User: How can a helical binder grip a site made mostly of strands, where nonpolar side chains lie among acidic residues and exposed backbone? The target is a PilZ domain-containing protein.

Target sequence: MSKHKERRYYPRTKVKLPVVRMAGDDLVDGEIEDLSLGGAFIRCSAMPNGKDNFHMVISARGRLISITGEMAWKDVHKFNNKATFRGMGVRFSQILLGDRQFLRDVIAEHHKNKFIAWLPGRRKAHPKD

Starting binder: QHLSFIELATEVLNSLLNVFGGSDSNFRKAVRAFKILQKIKKEDGSLEELEKKVREALPDSSEETIEKAIEVLKEFLKKLKQ

Co-folded model of the target and the binder:
């Protein structure tokens, strides 16, 4: 049961977006598997060090979005007394206002694509932006 | 006198996306290429080594695209070695 989450208004949307997380001098590859305006689940193989905020770059529709976030929870699979980190829930702590609006548009576009998929003429109204 | 890692990464990734196009798979190519740049810089590697590793990392890209990406990365490597 969730306790008191400020994000229960806006459900997570299933997406597949590439992301990299900055860890010192390294880039850790990941994939966003769901997204809301305040956070994401990121599938990745490396856990952040400690409790520090981290920077990440998301690519969506050819635009790079830089976000500061923190791990809110981790997805660990246990088998035969071994624990394997599979990914994490991330809470966004800093994002520029314009980039937040862009994420909103990305989320909205995914919903329109699902709706259009059941109709004949399976394309959006405009050819490009 | 040094770009922060975040600034460097963003600038390089943007420049590479301009070469590859803005698709998700091309973002992954850009990340791979940036990691090669960092490794070559850390190991004090040659421009020839950079070119070789970039070609190995982009097997499905056209020769024109590979050459443009290599030129971008060479410019950044020169900046980092000054």
């Amino acid at each position: 049961m969730s306790k008191h989450k400020e994000r229960r208004y806006y459900p997570r949307t299933k997406v597949k977006l590439p992301v990299v997380r900055m860890a010192g001098d390294d880039l850790v590859d990941g994939e966003i598997e769901d997204l809301s305006l305040g956070g994401a689940f990121i599938r990745c193989s490396a856990m952040p060090n400690g409790k520090d905020n981290f920077h990440m770059v998301i690519s969506a529709r050819g635009r790079l979005i830089s976000i500061t976030g923190e791990m809110a929870w981790k997805d660990v699979h246990k088998f035969n007394n071994k624990a394997t980190f599979r990914g994490m829930g991330v809470r966004f702590s800093q994002i520029l206002l314009g980039d937040r609006q862009f994420l909103r548009d990305v989320i909205a576009e995914h919903h329109k694509n699902k709706f259009i998929a059941w109709l004949p003429g399976r394309r959006k109204a405009h050819p490009k932006d | 006198q040094h770009l922060s890692f975040i600034e460097l990464a963003t600038e390089v990734l943007n420049s590479l996306l301009n070469v590859f196009g803005g698709s998700d798979s091309n973002f992954r190519k850009a990340v791979r290429a940036f990691k090669i740049l960092q490794k070559i810089k850390k190991e004090d590697g040659s421009l020839e080594e950079l070119e070789k590793k970039v070609r190995e990392a982009l097997p499905d890209s056209s020769e024109e695209t590979i050459e443009k990406a290599i030129e971008v990365l060479k410019e950044f490597l020169k900046k980092l070695k000054q």

Advisor: It has to cover nonpolar surface while leaving polar groups with partners or water. The starting design approaches with its first two helices. All structures and binding outcomes here are computed, and none has been measured. Each trial modifies the reference, the best design so far.

User: What does F5R+F27E+R28Y+F34S do?

Advisor: It is predicted to weaken binding greatly, and no reliable pose emerges. Binder Phe27 originally lies against target Pro18, Val19, Val20, Ser59 and Leu64, while binder Phe5 and Phe34 cover target Leu27. Making all three polar probably removes much of the nonpolar interface.

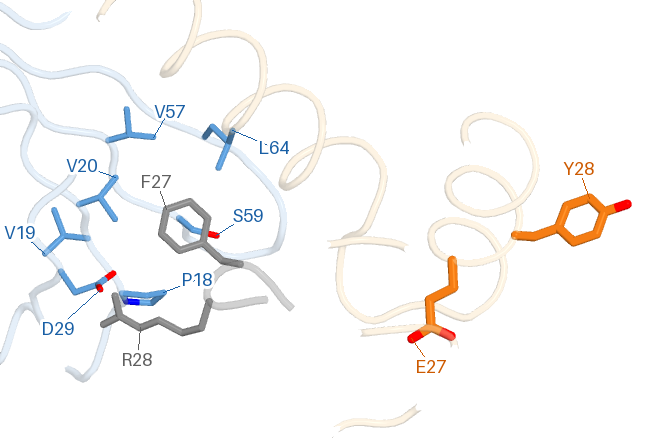
F27E and R28Y overlaid on the reference pose near target Pro18, Val20 and Asp29, with old side chains gray, new ones orange and target residues blue. Dashes in these pictures mark polar contacts in a single prediction; the text goes by what most predictions agree on, which may be fewer bonds.

User: And F5I+I6M+L13K?

Advisor: The predicted effect is strongly negative, with no dependable placement. In the reference, the binder's first helix meets target Met22 through Phe5 and Ile6, and Leu13 grazes target Leu64. Losing the ring or adding charge could each be responsible.

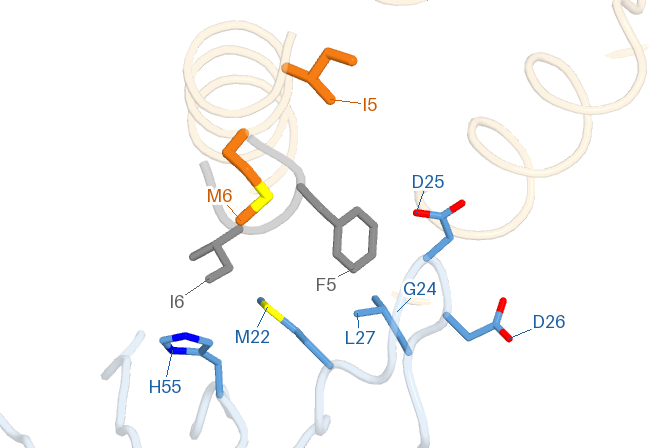
F5I and I6M overlaid on the reference pose near target Met22, Leu27 and His55.

User: What about G22N+F27K+F34L+K42L?

Advisor: It is far inferior by the score, and its pose is uncertain. Binder Phe27 again becomes charged, and losing Lys42 removes a salt bridge to target Asp25. Asparagine might also disturb the binder loop where Gly22 hydrogen-bonds to target Gly62, backbone to backbone.

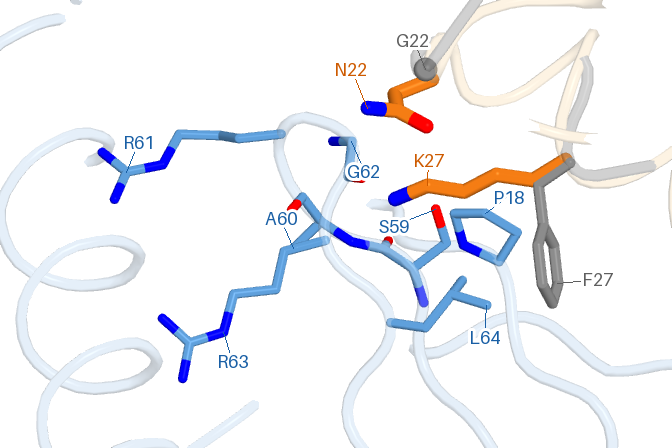
F27K and G22N overlaid on the reference pose near target Pro18, Gly62 and Leu64.

User: How does N14F+D24N+F27I+F34M fare?

Advisor: It is predicted to diminish binding sharply. The binder's other new residues keep their partners, but Ile27 reaches only target Pro18. A short, branched side chain apparently cannot span the patch the ring covers.

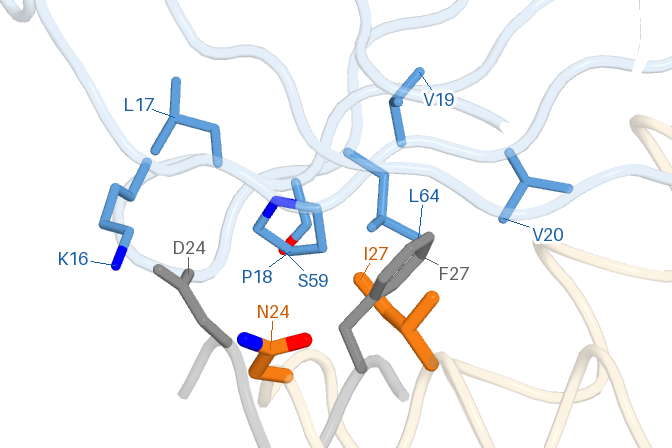
F27I and D24N near target Pro18, Val20 and Leu64.

User: What happens with F5V+I6E+N14D+K35I?

Advisor: This is predicted to be deleterious. The pose shifts: binder Val5 moves to target His55, and Glu6 hydrogen-bonds to target Thr68. Binder Asp14 leaves target Leu64, Ile35 cannot keep lysine's salt bridge to target Asp29, and Arg28 loses its hydrogen bonds to the target backbone. The new contacts seem insufficient compensation.

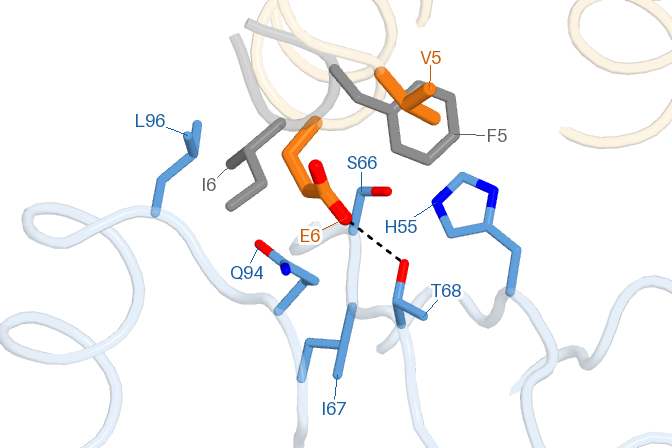
I6E and F5V near target His55, Thr68 and Leu96, with the old binder overlaid on the new pose.

User: And F27Y+K42R?

Advisor: The predicted effect is large and negative. Binder Tyr27 keeps the ring's contacts and hydrogen-bonds to the backbone of target Val57. However, binder Arg42 only brushes target Asp25, and binder Arg28 and Lys35 lose hydrogen bonds to the target backbone. Accommodating the hydroxyl may be costly, though neither replacement is isolated.

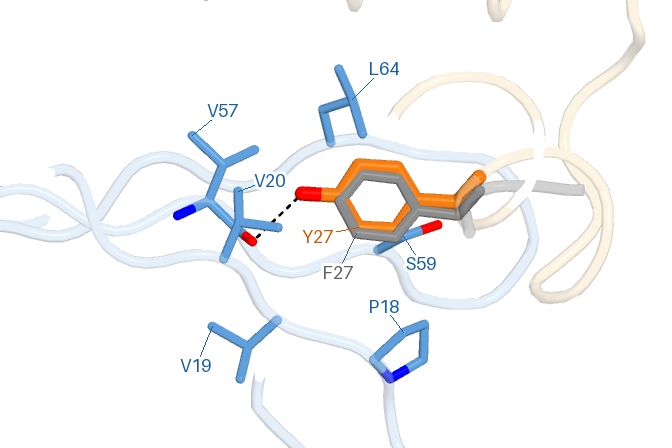
F27Y near target Val20, Val57 and Ser59.

User: What comes of N14V+R28L?

Advisor: Binding is predicted to weaken substantially. Binder Val14 still touches target Leu64, but Leu28 finds no lasting partner. Arginine there pairs with target Asp29 and donates hydrogen bonds to the backbone of target Val19 and Gly30. Leucine can do neither, which likely explains the loss.

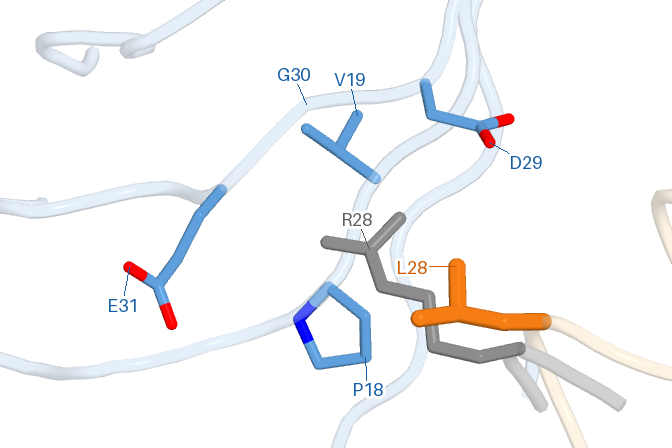
R28L near target Val19, Asp29 and Gly30.

User: How about V12A+R28A+G45L?

Advisor: It is inferior by the score. Binder positions 12 and 45 make no stable target contact before or after, and Ala28 gives up arginine's polar network. A new salt bridge from binder Lys41 to target Asp25 apparently does not make up for it.

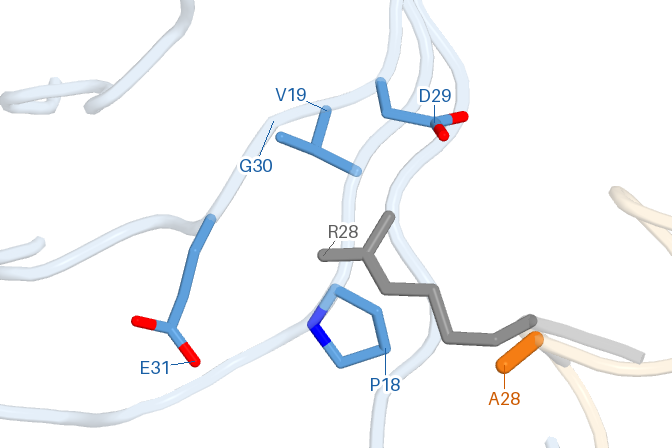
R28A near target Val19, Asp29 and Gly30.

User: What does L13F+G22Y+D24P do?

Advisor: It is predicted to diminish binding. Binder Phe13 reaches target Val20, Val57 and Leu64, and Pro24 stays against target Pro18. Binder Tyr22 touches target Gly62 but lacks glycine's backbone hydrogen bond. Altered geometry around the binder loop may outweigh the added packing.

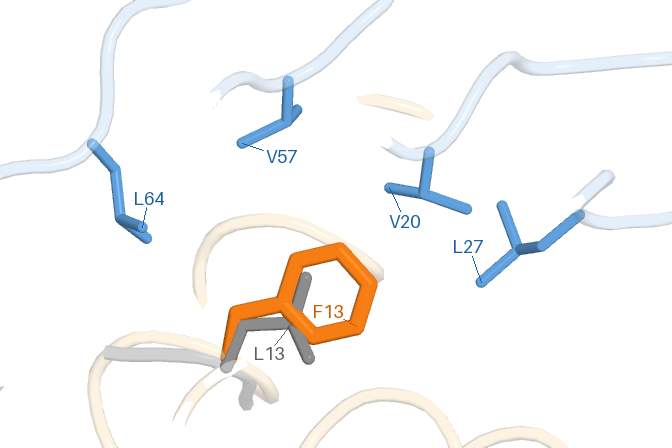
L13F near target Val20, Val57 and Leu64.

User: And F5R+L17W+D24L?

Advisor: This is predicted to be highly deleterious. Binder Trp17 extends from target Leu64 to Gly62 and Arg63, and Leu24 adds target Ser59. Binder Arg5, however, loses phenylalanine's whole footprint on target Met22 and Gly24 through Leu27, a plausible cause.

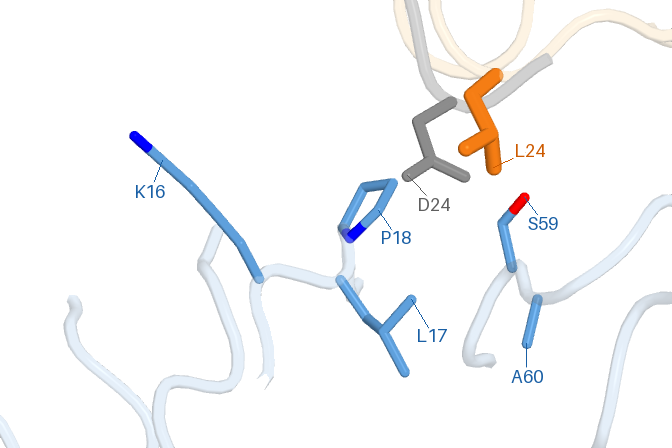
D24L near target Pro18 and Ser59.

User: What about F5L+L17F+R28T+K35R?

Advisor: The predicted effect is negative. Binder Phe17 adds target Gly62, and Arg35 preserves lysine's contacts with target Leu27 and Asp29. Binder Leu5 and Thr28 both disengage, making them the likelier culprits.

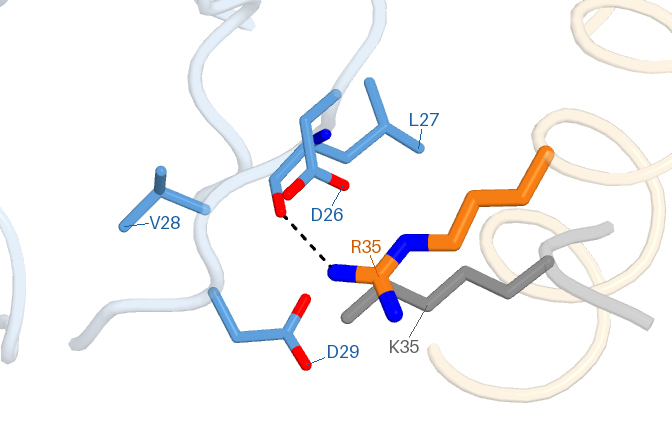
K35R near target Leu27 and Asp29.

User: How does L13K+F27K+F34W fare?

Advisor: It is much inferior by the score, with no trustworthy pose. Both lysines replace nonpolar binder residues facing target Leu64, where burying charge is probably expensive. The tryptophan's own effect is unknown.

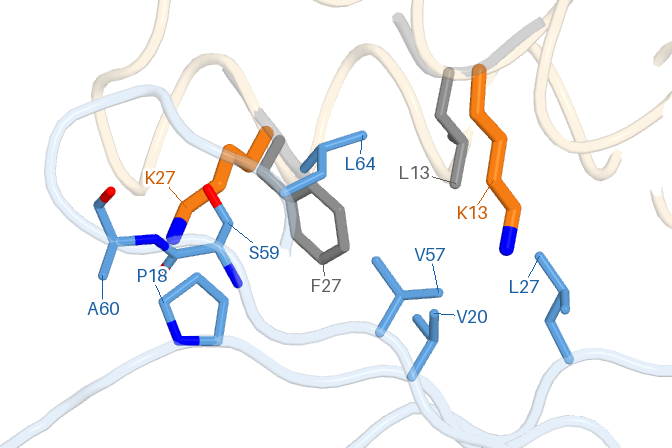
F27K and L13K overlaid on the reference pose near target Val20, Val57 and Leu64.

User: What happens with I6P+L17F?

Advisor: The pair is predicted to boost binding and becomes the reference. Binder Pro6 keeps isoleucine's contacts with target Met22 and His55, and proline is often tolerated near a helix's start. Binder Phe17 extends beyond target Leu64 to Gly62 and Arg63, while binder Asp24 gains a hydrogen bond to target Ser59. The broader ring may help, with its earlier appearance masked by accompanying losses.

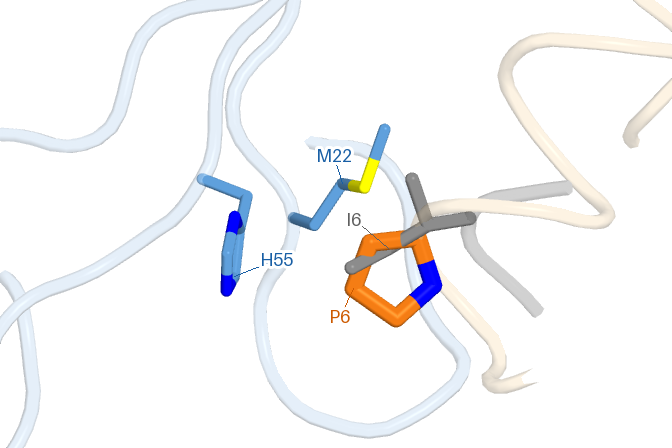
I6P near target Met22 and His55.

User: And H2K+S23D+F34L+Q38I?

Advisor: This is predicted to be beneficial, and all four carry forward. Binder Ile38 trades glutamine's hydrogen bond to the target Asp25 backbone for packing against target Leu27, which binder Leu34 also touches. Binder Lys2 and Asp23 make no persistent contact, and Phe17 slips off target Arg63. Aliphatic cover around target Leu27 plausibly accounts for the gain.

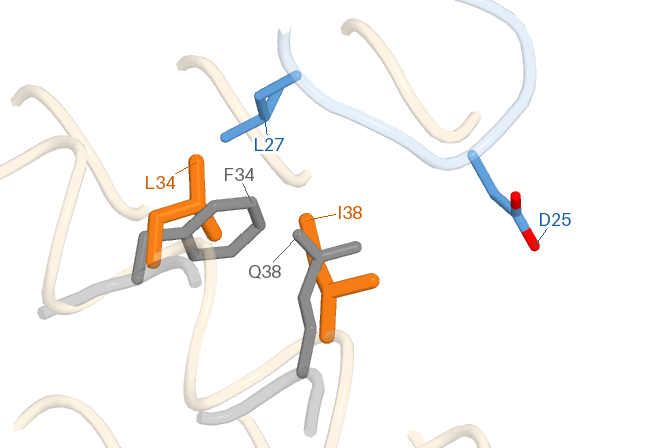
Q38I and F34L near target Asp25 and Leu27.

User: What comes of F5L+D24S+F27Y+V31K?

Advisor: It is predicted to weaken binding severely, leaving the pose unresolved, so the reference stands. Both binder rings at 5 and 27 change, Asp24's hydrogen bond to target Ser59 is at risk, and lysine replaces the valine resting on target Val20. Any of these could contribute.

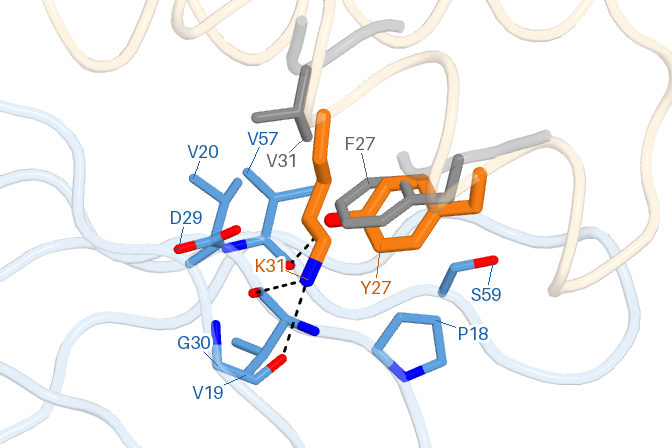
F27Y and V31K overlaid on the reference pose near target Val20, Val57 and Ser59.

User: How about L37A+K78R+L80R?

Advisor: It is superior by the score and becomes the reference. Binder Arg80, in the fourth helix, forms a salt bridge with target Asp25, which leucine could not. Binder Ala37 and Arg78 stay clear of the target. Binder Asn14 gains contact with target Leu64, while Arg28 loses its hydrogen bond to target Val19. The new charge pair is the most direct explanation, though it is not isolated.

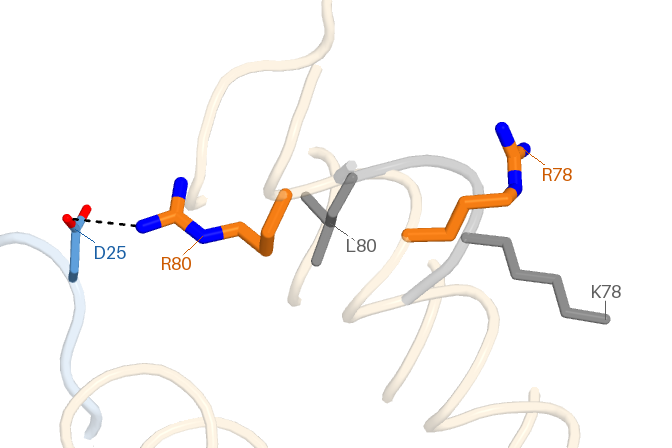
L80R and K78R near target Asp25.

User: Which design is best overall?

Advisor: The one carrying H2K+I6P+L17F+S23D+F34L+L37A+Q38I+K78R+L80R. It has a confidently modelled interface and is predicted to bind far better than the start.

Final binder: QKLSFPELATEVLNSLFNVFGGDDSNFRKAVRALKIAIKIKKEDGSLEELEKKVREALPDSSEETIEKAIEVLKEFLRKRKQ

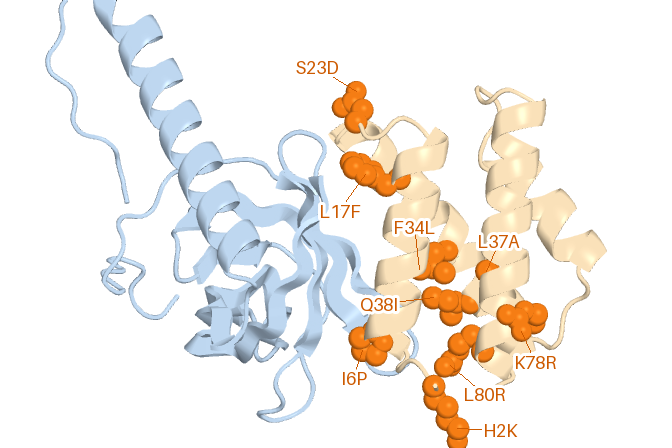
The final complex, with the target pale blue, the binder pale orange and side chains that differ from the start as orange spheres.

User: What does this target want from a binder?

Advisor: The predictions favor phenylalanine at binder position 27, across the target's Pro18, Val20, Val57 and Leu64 patch, and at 5, against target Gly24 through Leu27. They also favor binder Arg28, which engages target Asp29 and nearby backbone. Every trial replacing one of these three fares worse, though always alongside other replacements.

Around them, the favored binder has Phe17 over target Gly62 and Leu64, Val31 on target Val20, and aliphatic residues at 34 and 38 against target Leu27. Binder Asp24 hydrogen-bonds to target Ser59, while binder Lys35, Lys42 and Arg80 pair with target Asp29, Asp26 and Asp25, respectively.

The predictions argue against charge at binder positions 5, 13, 27 and 31, against smaller side chains or tyrosine at 27, and, more tentatively, against replacing binder Gly22. Extra contacts do not appear to repay the loss of the main anchors.